The target was SsaM, a protein of a bacterial secretion apparatus.

Target sequence: MDWDLITERNIQLFIQLAGLAERPLATNMFWRQGQYETYLNYHNGRIHLCQILKQTFLDEELLFKALANWKPAAFQGIPQRLFLLRDGLAMSCSPPLSSSAELWLRLHHRQIKFLESQCVHG

Starting nanobody: EVQLVESGGGLVQPGRSLTLSCAASGSTSSNDIEGWYRQAPGKQRELVAAIWRTKTYYADSVKGRFTISRDNAKNSIYLQMNSLRPEDTALYYCARTPVENLNETYWGQGTQVTVSS

The two are predicted to dock like this:
Amino acid sequence: MDWDLITERNIQLFIQLAGLAERPLATNMFWRQGQYETYLNYHNGRIHLCQILKQTFLDEELLFKALANWKPAAFQGIPQRLFLLRDGLAMSCSPPLSSSAELWLRLHHRQIKFLESQCVHG
Amino acid sequence: EVQLVESGGGLVQPGRSLTLSCAASGSTSSNDIEGWYRQAPGKQRELVAAIWRTKTYYADSVKGRFTISRDNAKNSIYLQMNSLRPEDTALYYCARTPVENLNETYWGQGTQVTVSS
């Protein structure tokens, strides 16, 4: 492992608070919960959080809805990236250096909530 | 660095038409979402129309009346506004949003559209 003890504890705490399945810690971790895939990656001192909402049919309307509803304050001002995948809509960010597991948890829940709201019909 | 310059706003009577234009310059990407927003006094800015690749989006309030288009050669987008109503009165902004960073929307200075008798 290329991370320090504080990073290790924050990753463990995040996993616990987010209700993700416990497992041996790795620099690239993945969980599946229903239609969501959660990725937590560590690279060059930074955490990368990614949520993918899996969909049978994905079209660009979800991207436009996400743009129409985008409010950066909901993500503590932390830049979010949005991707269309063949079978999903993904959102990712890199929280600041020395950020806390509590911030990661808020971003995680905000990403999920934001993605869900784009898929609501009507 | 991206710069966006709107034009085409003005005062028109209800039921008439206007075309807004937006020319982009600087370090633009072909994968940006381009669009038109509007903001009426005392209201929040809202997305009116957008274009990304070959797909378009329209807000329900303008669907069927407004058409967005893109001229790749001029690096410009347009908003054709037909059957204008008084509630379309607003400051219209051209915008360009990288899909890789939603916080980094580039805005024009805006062009006023006023629909009044």

The site on SsaM had two parts: a mostly hydrophobic helical face (Glu60, Leu63, Phe64, Leu67 and Ala68) and a strand running from Arg81 to Leu84, with the loop residues Trp70 and Gln80 nearby. Residues are numbered sequentially along each chain, not by an antibody scheme. None of these nanobodies was made or assayed, so every structure and outcome is a prediction.

The first mutant combined Tyr57Pro in CDR2 with Asn103Leu in CDR3. In the starting nanobody, Tyr57 rested on the target's Phe64 and Asn103 on its Trp70. Predicted affinity decreased. Leu103 added contacts with SsaM's Gln80 and Leu82, but the nanobody shifted, and its Ala50 and Trp52 both lost hold of Phe64. Proline may have distorted the CDR2 backbone, although neither replacement was tried alone.

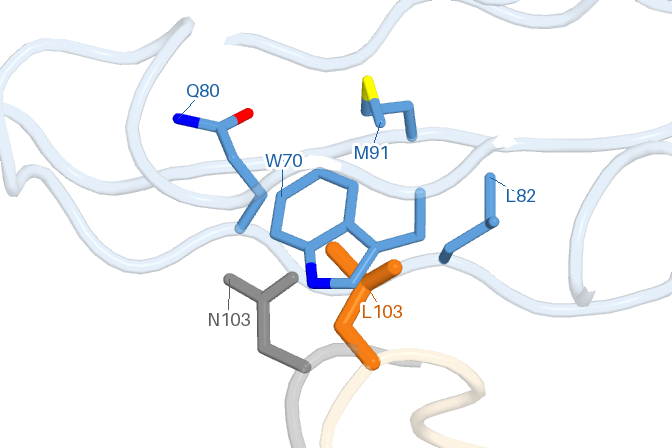
Asn103Leu, with the old side chain in gray, the new one in orange, and target residues Trp70, Gln80 and Leu82 in blue. The close-ups each come from a single predicted structure, whose polar contacts are dashed; only those that persist from model to model count as bonds in the text.

Again from the starting design, Ala50Tyr and Lys55Phe changed two CDR2 residues that touched the target's Phe64, with the lysine also meeting Glu60. The pair was expected to reduce affinity greatly, and no reliable bound arrangement emerged. A tyrosine probably needed more room than the alanine's site offered, and losing a positive charge near Glu60 may have added to the cost.

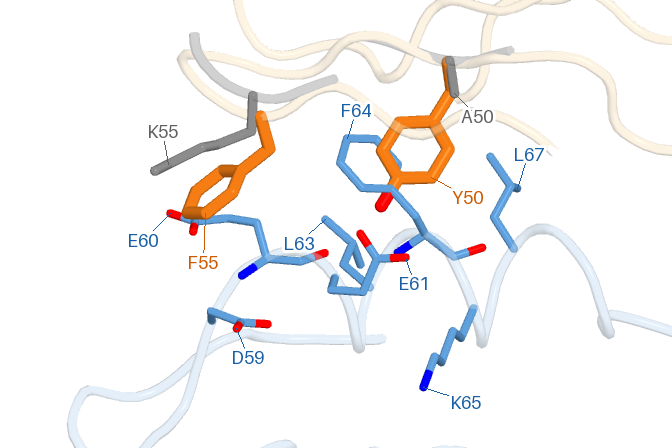
Ala50Tyr and Lys55Phe, overlaid on the earlier pose beside target residues Glu60, Phe64 and Leu67.

Val99Leu and Asn103Ser were made together in CDR3, where the valine lay against SsaM's Leu63 and the asparagine against Trp70. This mutant came out ahead in the prediction and became the best design so far. Both contacts survived, while Ser103 formed a hydrogen bond to the target backbone at Gln80 and the nanobody's Asn101 formed another at Leu82. The smaller serine may have let the loop settle against the strand, though the leucine could also have contributed.

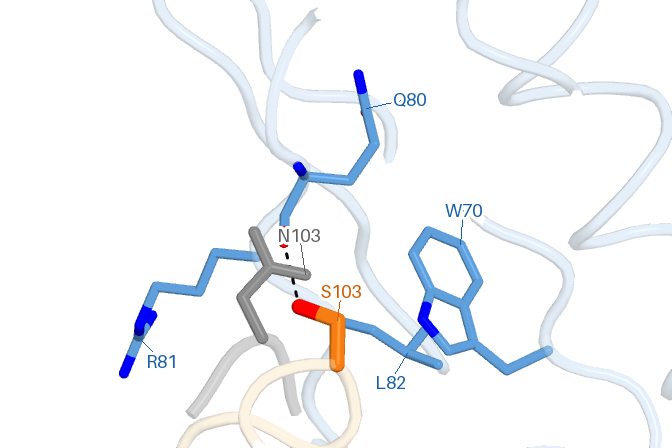
Asn103Ser among target residues Trp70, Gln80, Arg81 and Leu82.

On that background, Asn101Thr replaced the asparagine that touched the target's Arg81 and bonded to the Leu82 backbone. Predicted affinity was essentially unchanged, and the replacement was not kept. Thr101 only grazed the strand, but the nanobody's Glu100 traded a backbone hydrogen bond with Arg81 for one with Leu84. Gains and losses along the loop seem to have cancelled.

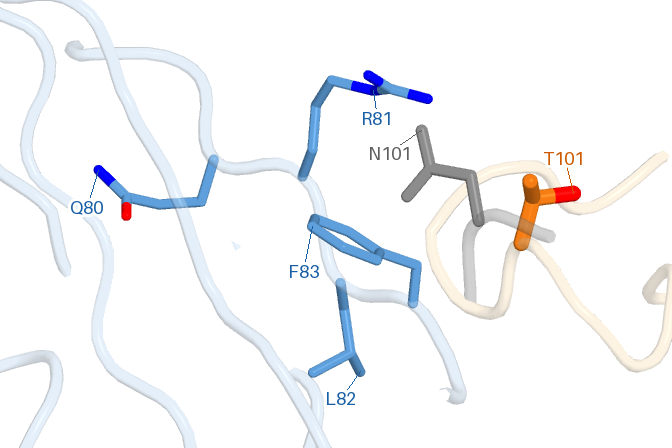
Asn101Thr beside target residues Arg81, Leu82 and Phe83.

Thr97Tyr was paired with Leu102Val. Thr97 had contacted the target's Leu67, while Leu102 joined both parts of the site, touching Leu63 and Leu82 and pairing its backbone with that of Leu82. The replacements were predicted to diminish binding severely, and the nanobody could not be placed with confidence. Tyrosine may have crowded the helix, or the shorter valine may have failed to span the gap.

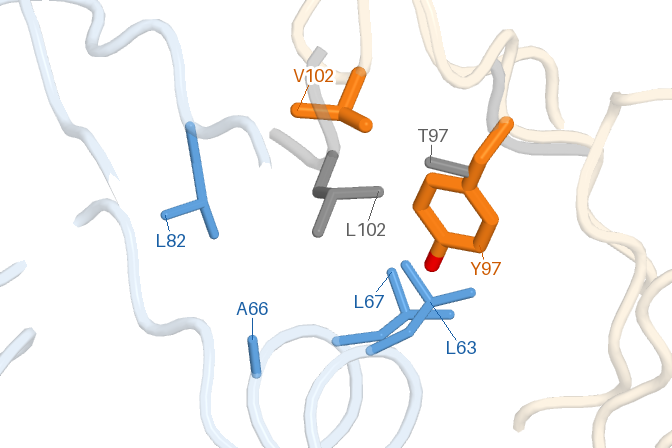
Thr97Tyr and Leu102Val, overlaid on the earlier pose near target residues Leu63, Leu67 and Leu82.

Another mutant changed the same leucine with Leu102His and added Ser103Tyr, removing the serine that met SsaM's Trp70 and the Gln80 backbone. It came out far behind in the prediction, with no dependable model of the complex. Plausibly, a polar histidine was poorly suited to a patch of leucines, or tyrosine was too bulky beside the strand.

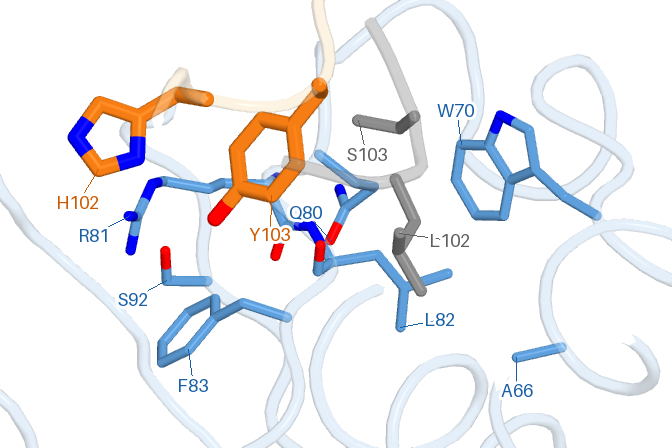
Leu102His and Ser103Tyr, overlaid on the earlier pose with target residues Trp70, Gln80 and Leu82.

Tyr57Arg and Leu102Phe altered the tyrosine on the target's Phe64 and the leucine between its Leu63 and Leu82. Predicted affinity decreased sharply. Arg57 did form a salt bridge with SsaM's Glu61, and Phe102 reached Ala66, Leu67 and Trp70. However, the nanobody's Asn101 lost its hydrogen bond to the strand, and Ser103 left Trp70. The larger ring may have gained its contacts by displacing its neighbors, a reminder that touching more residues need not mean fitting better.

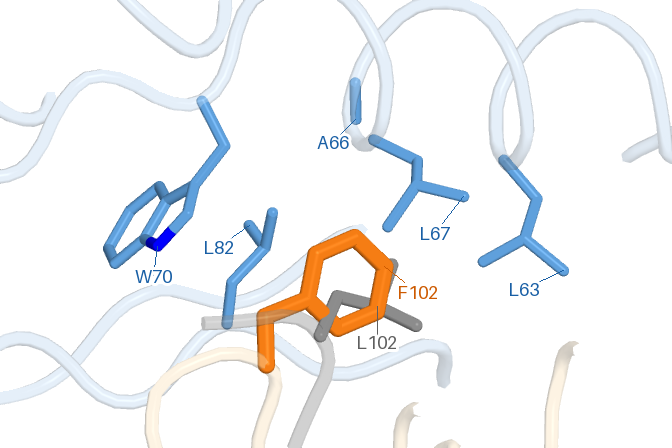
Leu102Phe among target residues Leu63, Ala66, Leu67, Trp70 and Leu82.

Glu100Pro replaced a CDR3 glutamate whose backbone made a hydrogen bond to the target's Arg81. It was expected to enhance affinity and was carried forward with Leu99 and Ser103. Pro100 nestled against SsaM's Phe83 and Leu84 and bonded to the Leu84 backbone. The nanobody's Ser103 gained a backbone bond with Leu82, while its bond to Gln80 and the bond from Asn101 to Leu82 disappeared. Proline restricts backbone rotation, so it probably held the loop in a shape matching the strand while offering it a nonpolar ring.

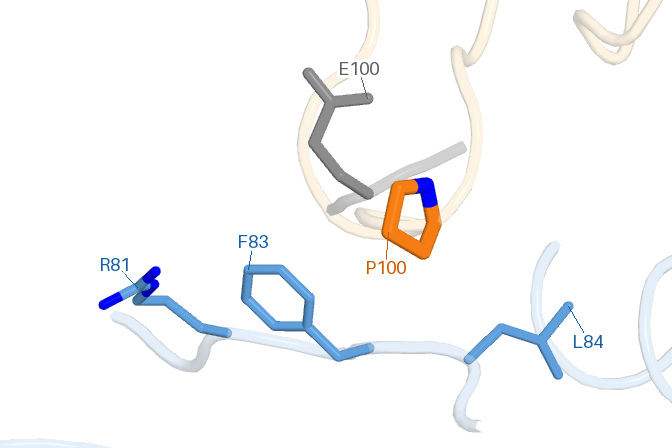
Glu100Pro beside target residues Arg81, Phe83 and Leu84.

Tyr57Ile and Pro100Val put branched aliphatic side chains in place of the rings that touched the target's Phe64 and its Phe83 and Leu84, respectively. They were predicted to diminish binding greatly, and no convincing pose was found. Hydrophobic character alone was apparently not enough at one or both positions.

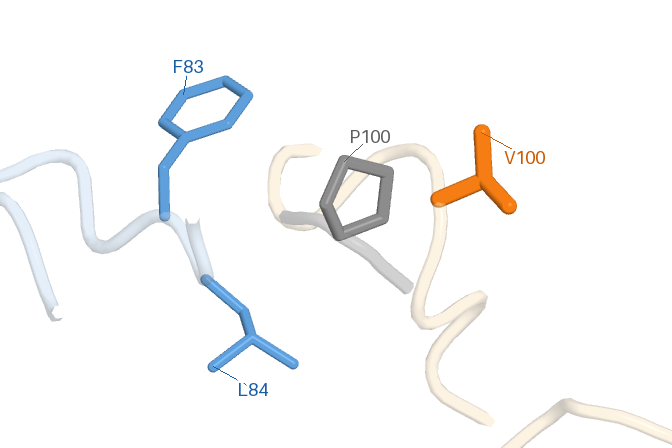
Pro100Val, overlaid on the earlier pose next to target residues Phe83 and Leu84.

Pro100Met changed only the proline lying on SsaM's Phe83 and Leu84. Predicted affinity decreased steeply. Methionine merely brushed the strand, the backbone bond to Leu84 vanished, and so did the one between the nanobody's Ser103 and Leu82. Effects three residues away suggested that proline had been organizing this whole stretch of CDR3.

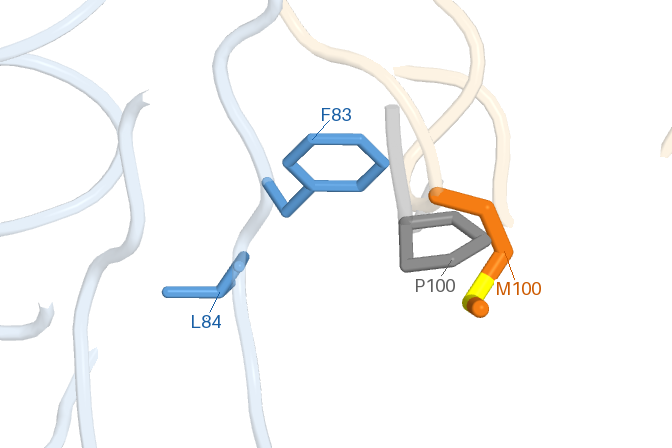
Pro100Met with target residues Phe83 and Leu84.

Asn101Glu came with Leu102Ala. In the best design so far, Asn101 leaned on the target's Phe83, and Leu102 still bridged Leu63 and Leu82. The mutant was expected to reduce affinity markedly, and its position on SsaM was uncertain. Alanine probably left a hydrophobic space unfilled, although the new charge near Phe83 could also have been costly.

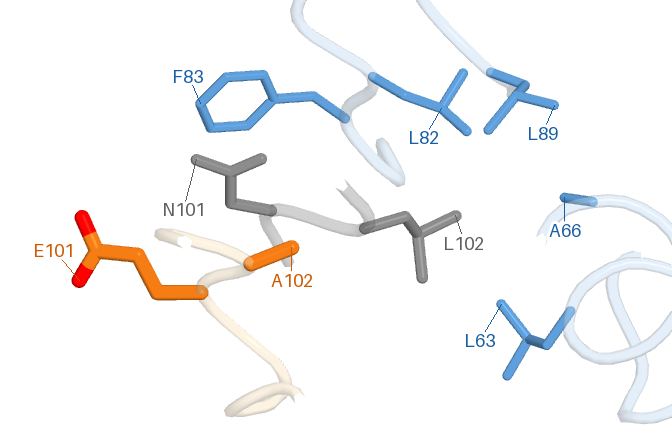
Asn101Glu and Leu102Ala, overlaid on the earlier pose near target residues Leu63, Leu82 and Phe83.

Ala50Gly and Pro100Gly removed the methyl group touching SsaM's Phe64 and the ring touching Phe83 and Leu84. This mutant fell far behind in the prediction. Both glycines made only faint contact, and the nanobody's Lys55 and Asn101 came away from Phe64 and Phe83, respectively. Less packing surface and a more flexible backbone were the likely causes.

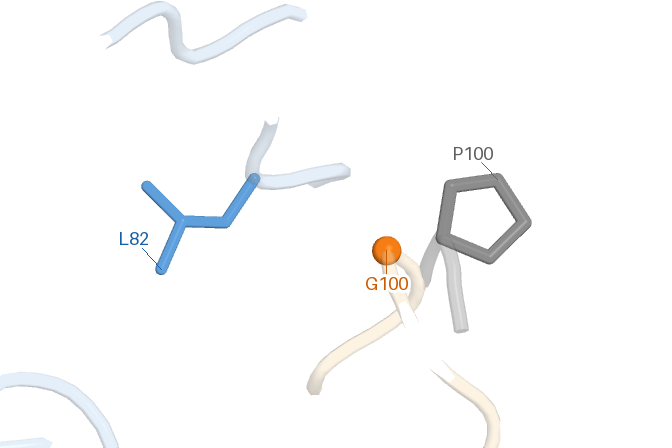
Pro100Gly near target residue Leu82.

Pro100Tyr placed an aromatic side chain where proline met the target's Phe83 and Leu84. It was predicted to diminish binding substantially. Tyr100 still touched Phe83 but lacked the backbone bond to Leu84, and the nanobody's Leu99, Asn101 and Ser103 each lost a contact with the strand. An aromatic contact seemingly could not substitute for proline's control of loop shape.

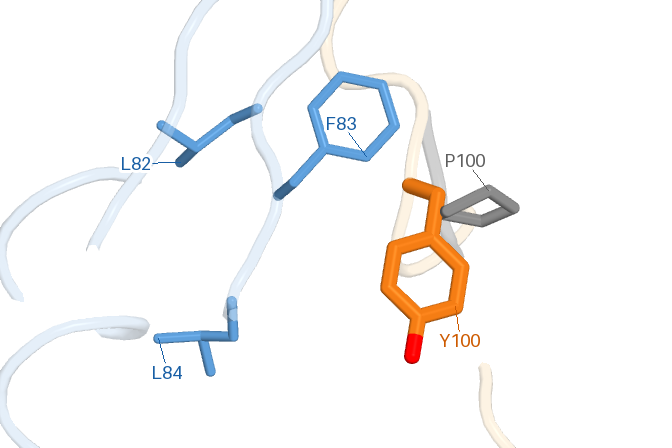
Pro100Tyr alongside target residues Leu82, Phe83 and Leu84.

Trp52Tyr was combined with Ser103Asn. The CDR2 tryptophan covered SsaM's Glu60, Leu63 and Phe64, while the serine touched Trp70, Arg81 and Leu82 and hydrogen-bonded to the Leu82 backbone. Predicted affinity stayed about level, so the best design so far was retained. Tyr52 reached the same three helix residues. Asn103 bonded to the target backbone at Gln80 and Leu82 but lost serine's backbone-to-backbone pairing, perhaps a roughly even exchange.

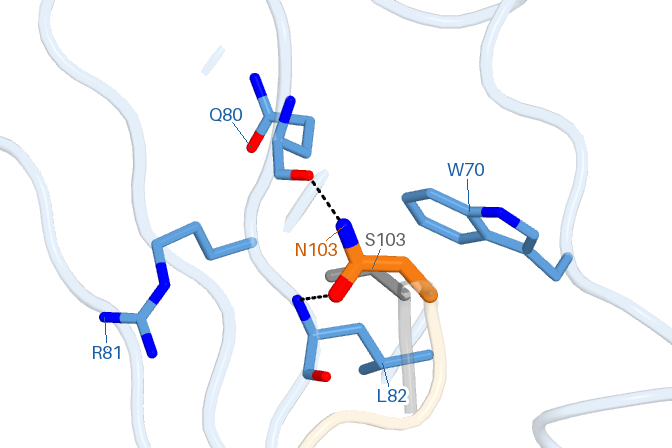
Ser103Asn among target residues Trp70, Gln80, Arg81 and Leu82.

Trp52Tyr, at the same spot on the helix, was also paired with Glu104Lys, which reversed the charge of a CDR3 residue with no lasting target contact. This combination was predicted to boost binding, and both replacements were kept. Tyr52 preserved the tryptophan's contacts, Lys104 found no steady partner, and the nanobody's Ile33 gained a contact with SsaM's Phe64. That contact had also appeared in the preceding mutant, so the contacts did not explain the gain. A longer-range effect of the charge was possible but was not isolated.

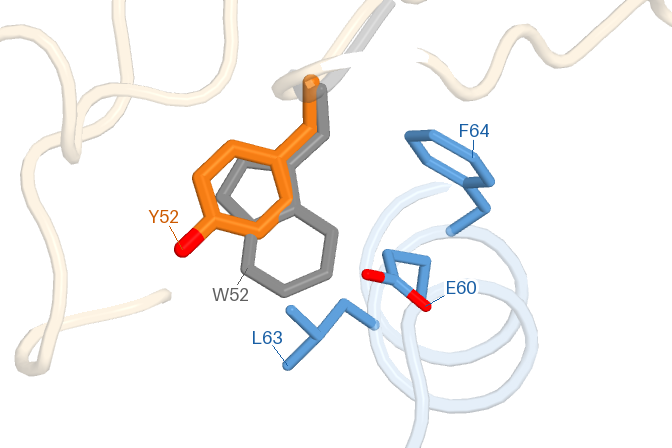
Trp52Tyr against target residues Glu60, Leu63 and Phe64.

Lys55Glu and Tyr57Arg changed two CDR2 residues resting on the target's Phe64, with the lysine also touching Glu60. Predicted affinity decreased greatly, even though those contacts persisted and Arg57 formed a salt bridge with SsaM's Glu61. Glu55 may have been repelled by Glu60, and arginine may have covered Phe64 less well than tyrosine did.

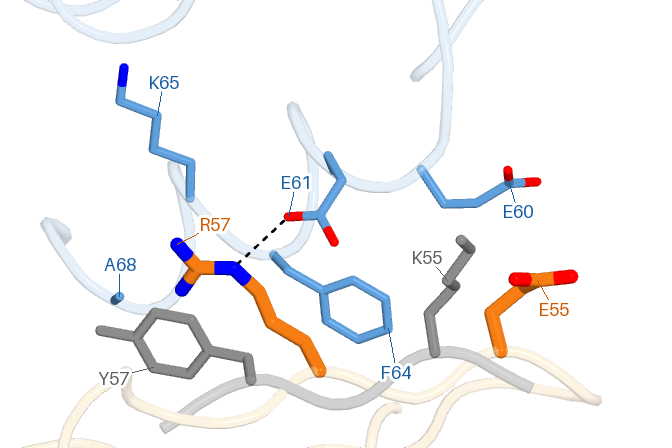
Lys55Glu and Tyr57Arg near target residues Glu60, Glu61 and Phe64.

Tyr52Arg and Pro100Asn replaced the tyrosine over SsaM's Glu60, Leu63 and Phe64 and the proline on Phe83 and Leu84. The mutant came out far behind in the prediction. Arg52 made a salt bridge with Glu60 but gave up Leu63, while Asn100 scarcely met the strand and lacked the bond to Leu84. Losing proline could have been enough, judging by the single replacements there, so the arginine's share was unclear.

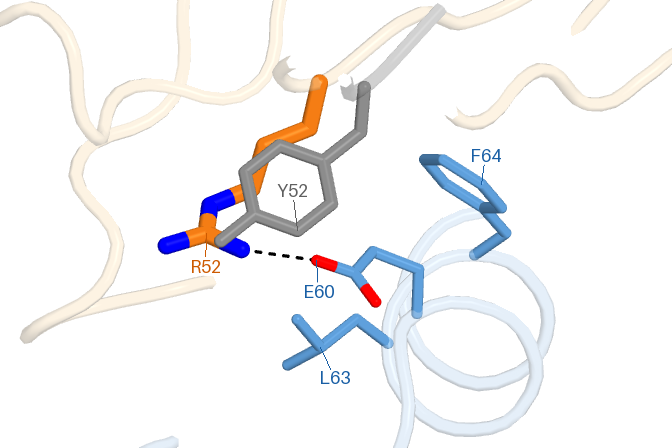
Tyr52Arg beside target residues Glu60, Leu63 and Phe64.

The best design overall carried Trp52Tyr, Val99Leu, Glu100Pro, Asn103Ser and Glu104Lys. Its predicted affinity was far above that of the starting nanobody, and its interface was modelled with confidence.

Final nanobody: EVQLVESGGGLVQPGRSLTLSCAASGSTSSNDIEGWYRQAPGKQRELVAAIYRTKTYYADSVKGRFTISRDNAKNSIYLQMNSLRPEDTALYYCARTPLPNLSKTYWGQGTQVTVSS

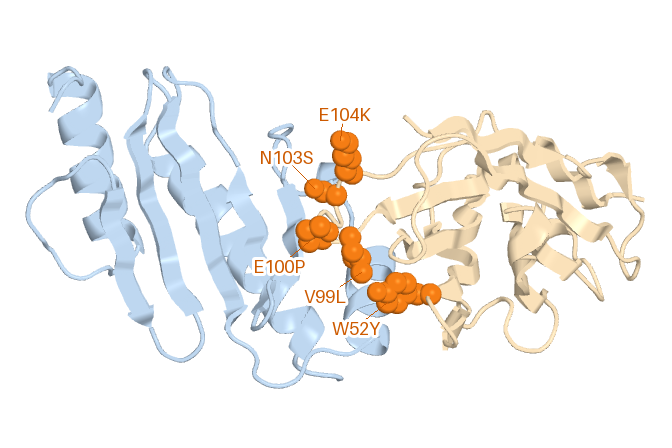
The final complex, with SsaM in pale blue, the nanobody in pale orange and the side chains that differ from the start as orange spheres.

Along the SsaM strand, the predictions favored a CDR3 that paired its backbone with the target's Leu82 and Leu84. Proline at binder position 100 had the clearest support, since it helped on its own and every mutant that removed it fell far behind. Leucines at 99 and 102 linked the strand to the helix, and all mutants that replaced Leu102 fared badly, though each carried a second replacement. Compact polar residues suited 101 (asparagine or threonine) and 103 (serine or asparagine). Lysine at 104 belonged to a favorable pair, for uncertain reasons.

On the helix, the predictions favored nonpolar cover for the target's Leu63, Phe64 and Leu67. This came from the binder's Ile33 and Leu47, a small alanine at 50, an aromatic ring at 52 and tyrosine at 57, with Lys55 beside SsaM's Glu60. On the evidence of paired replacements, they argued against bulky rings at 50, 97 and 103, a negative charge at 55, and trading aromatic packing for salt bridges to the helix.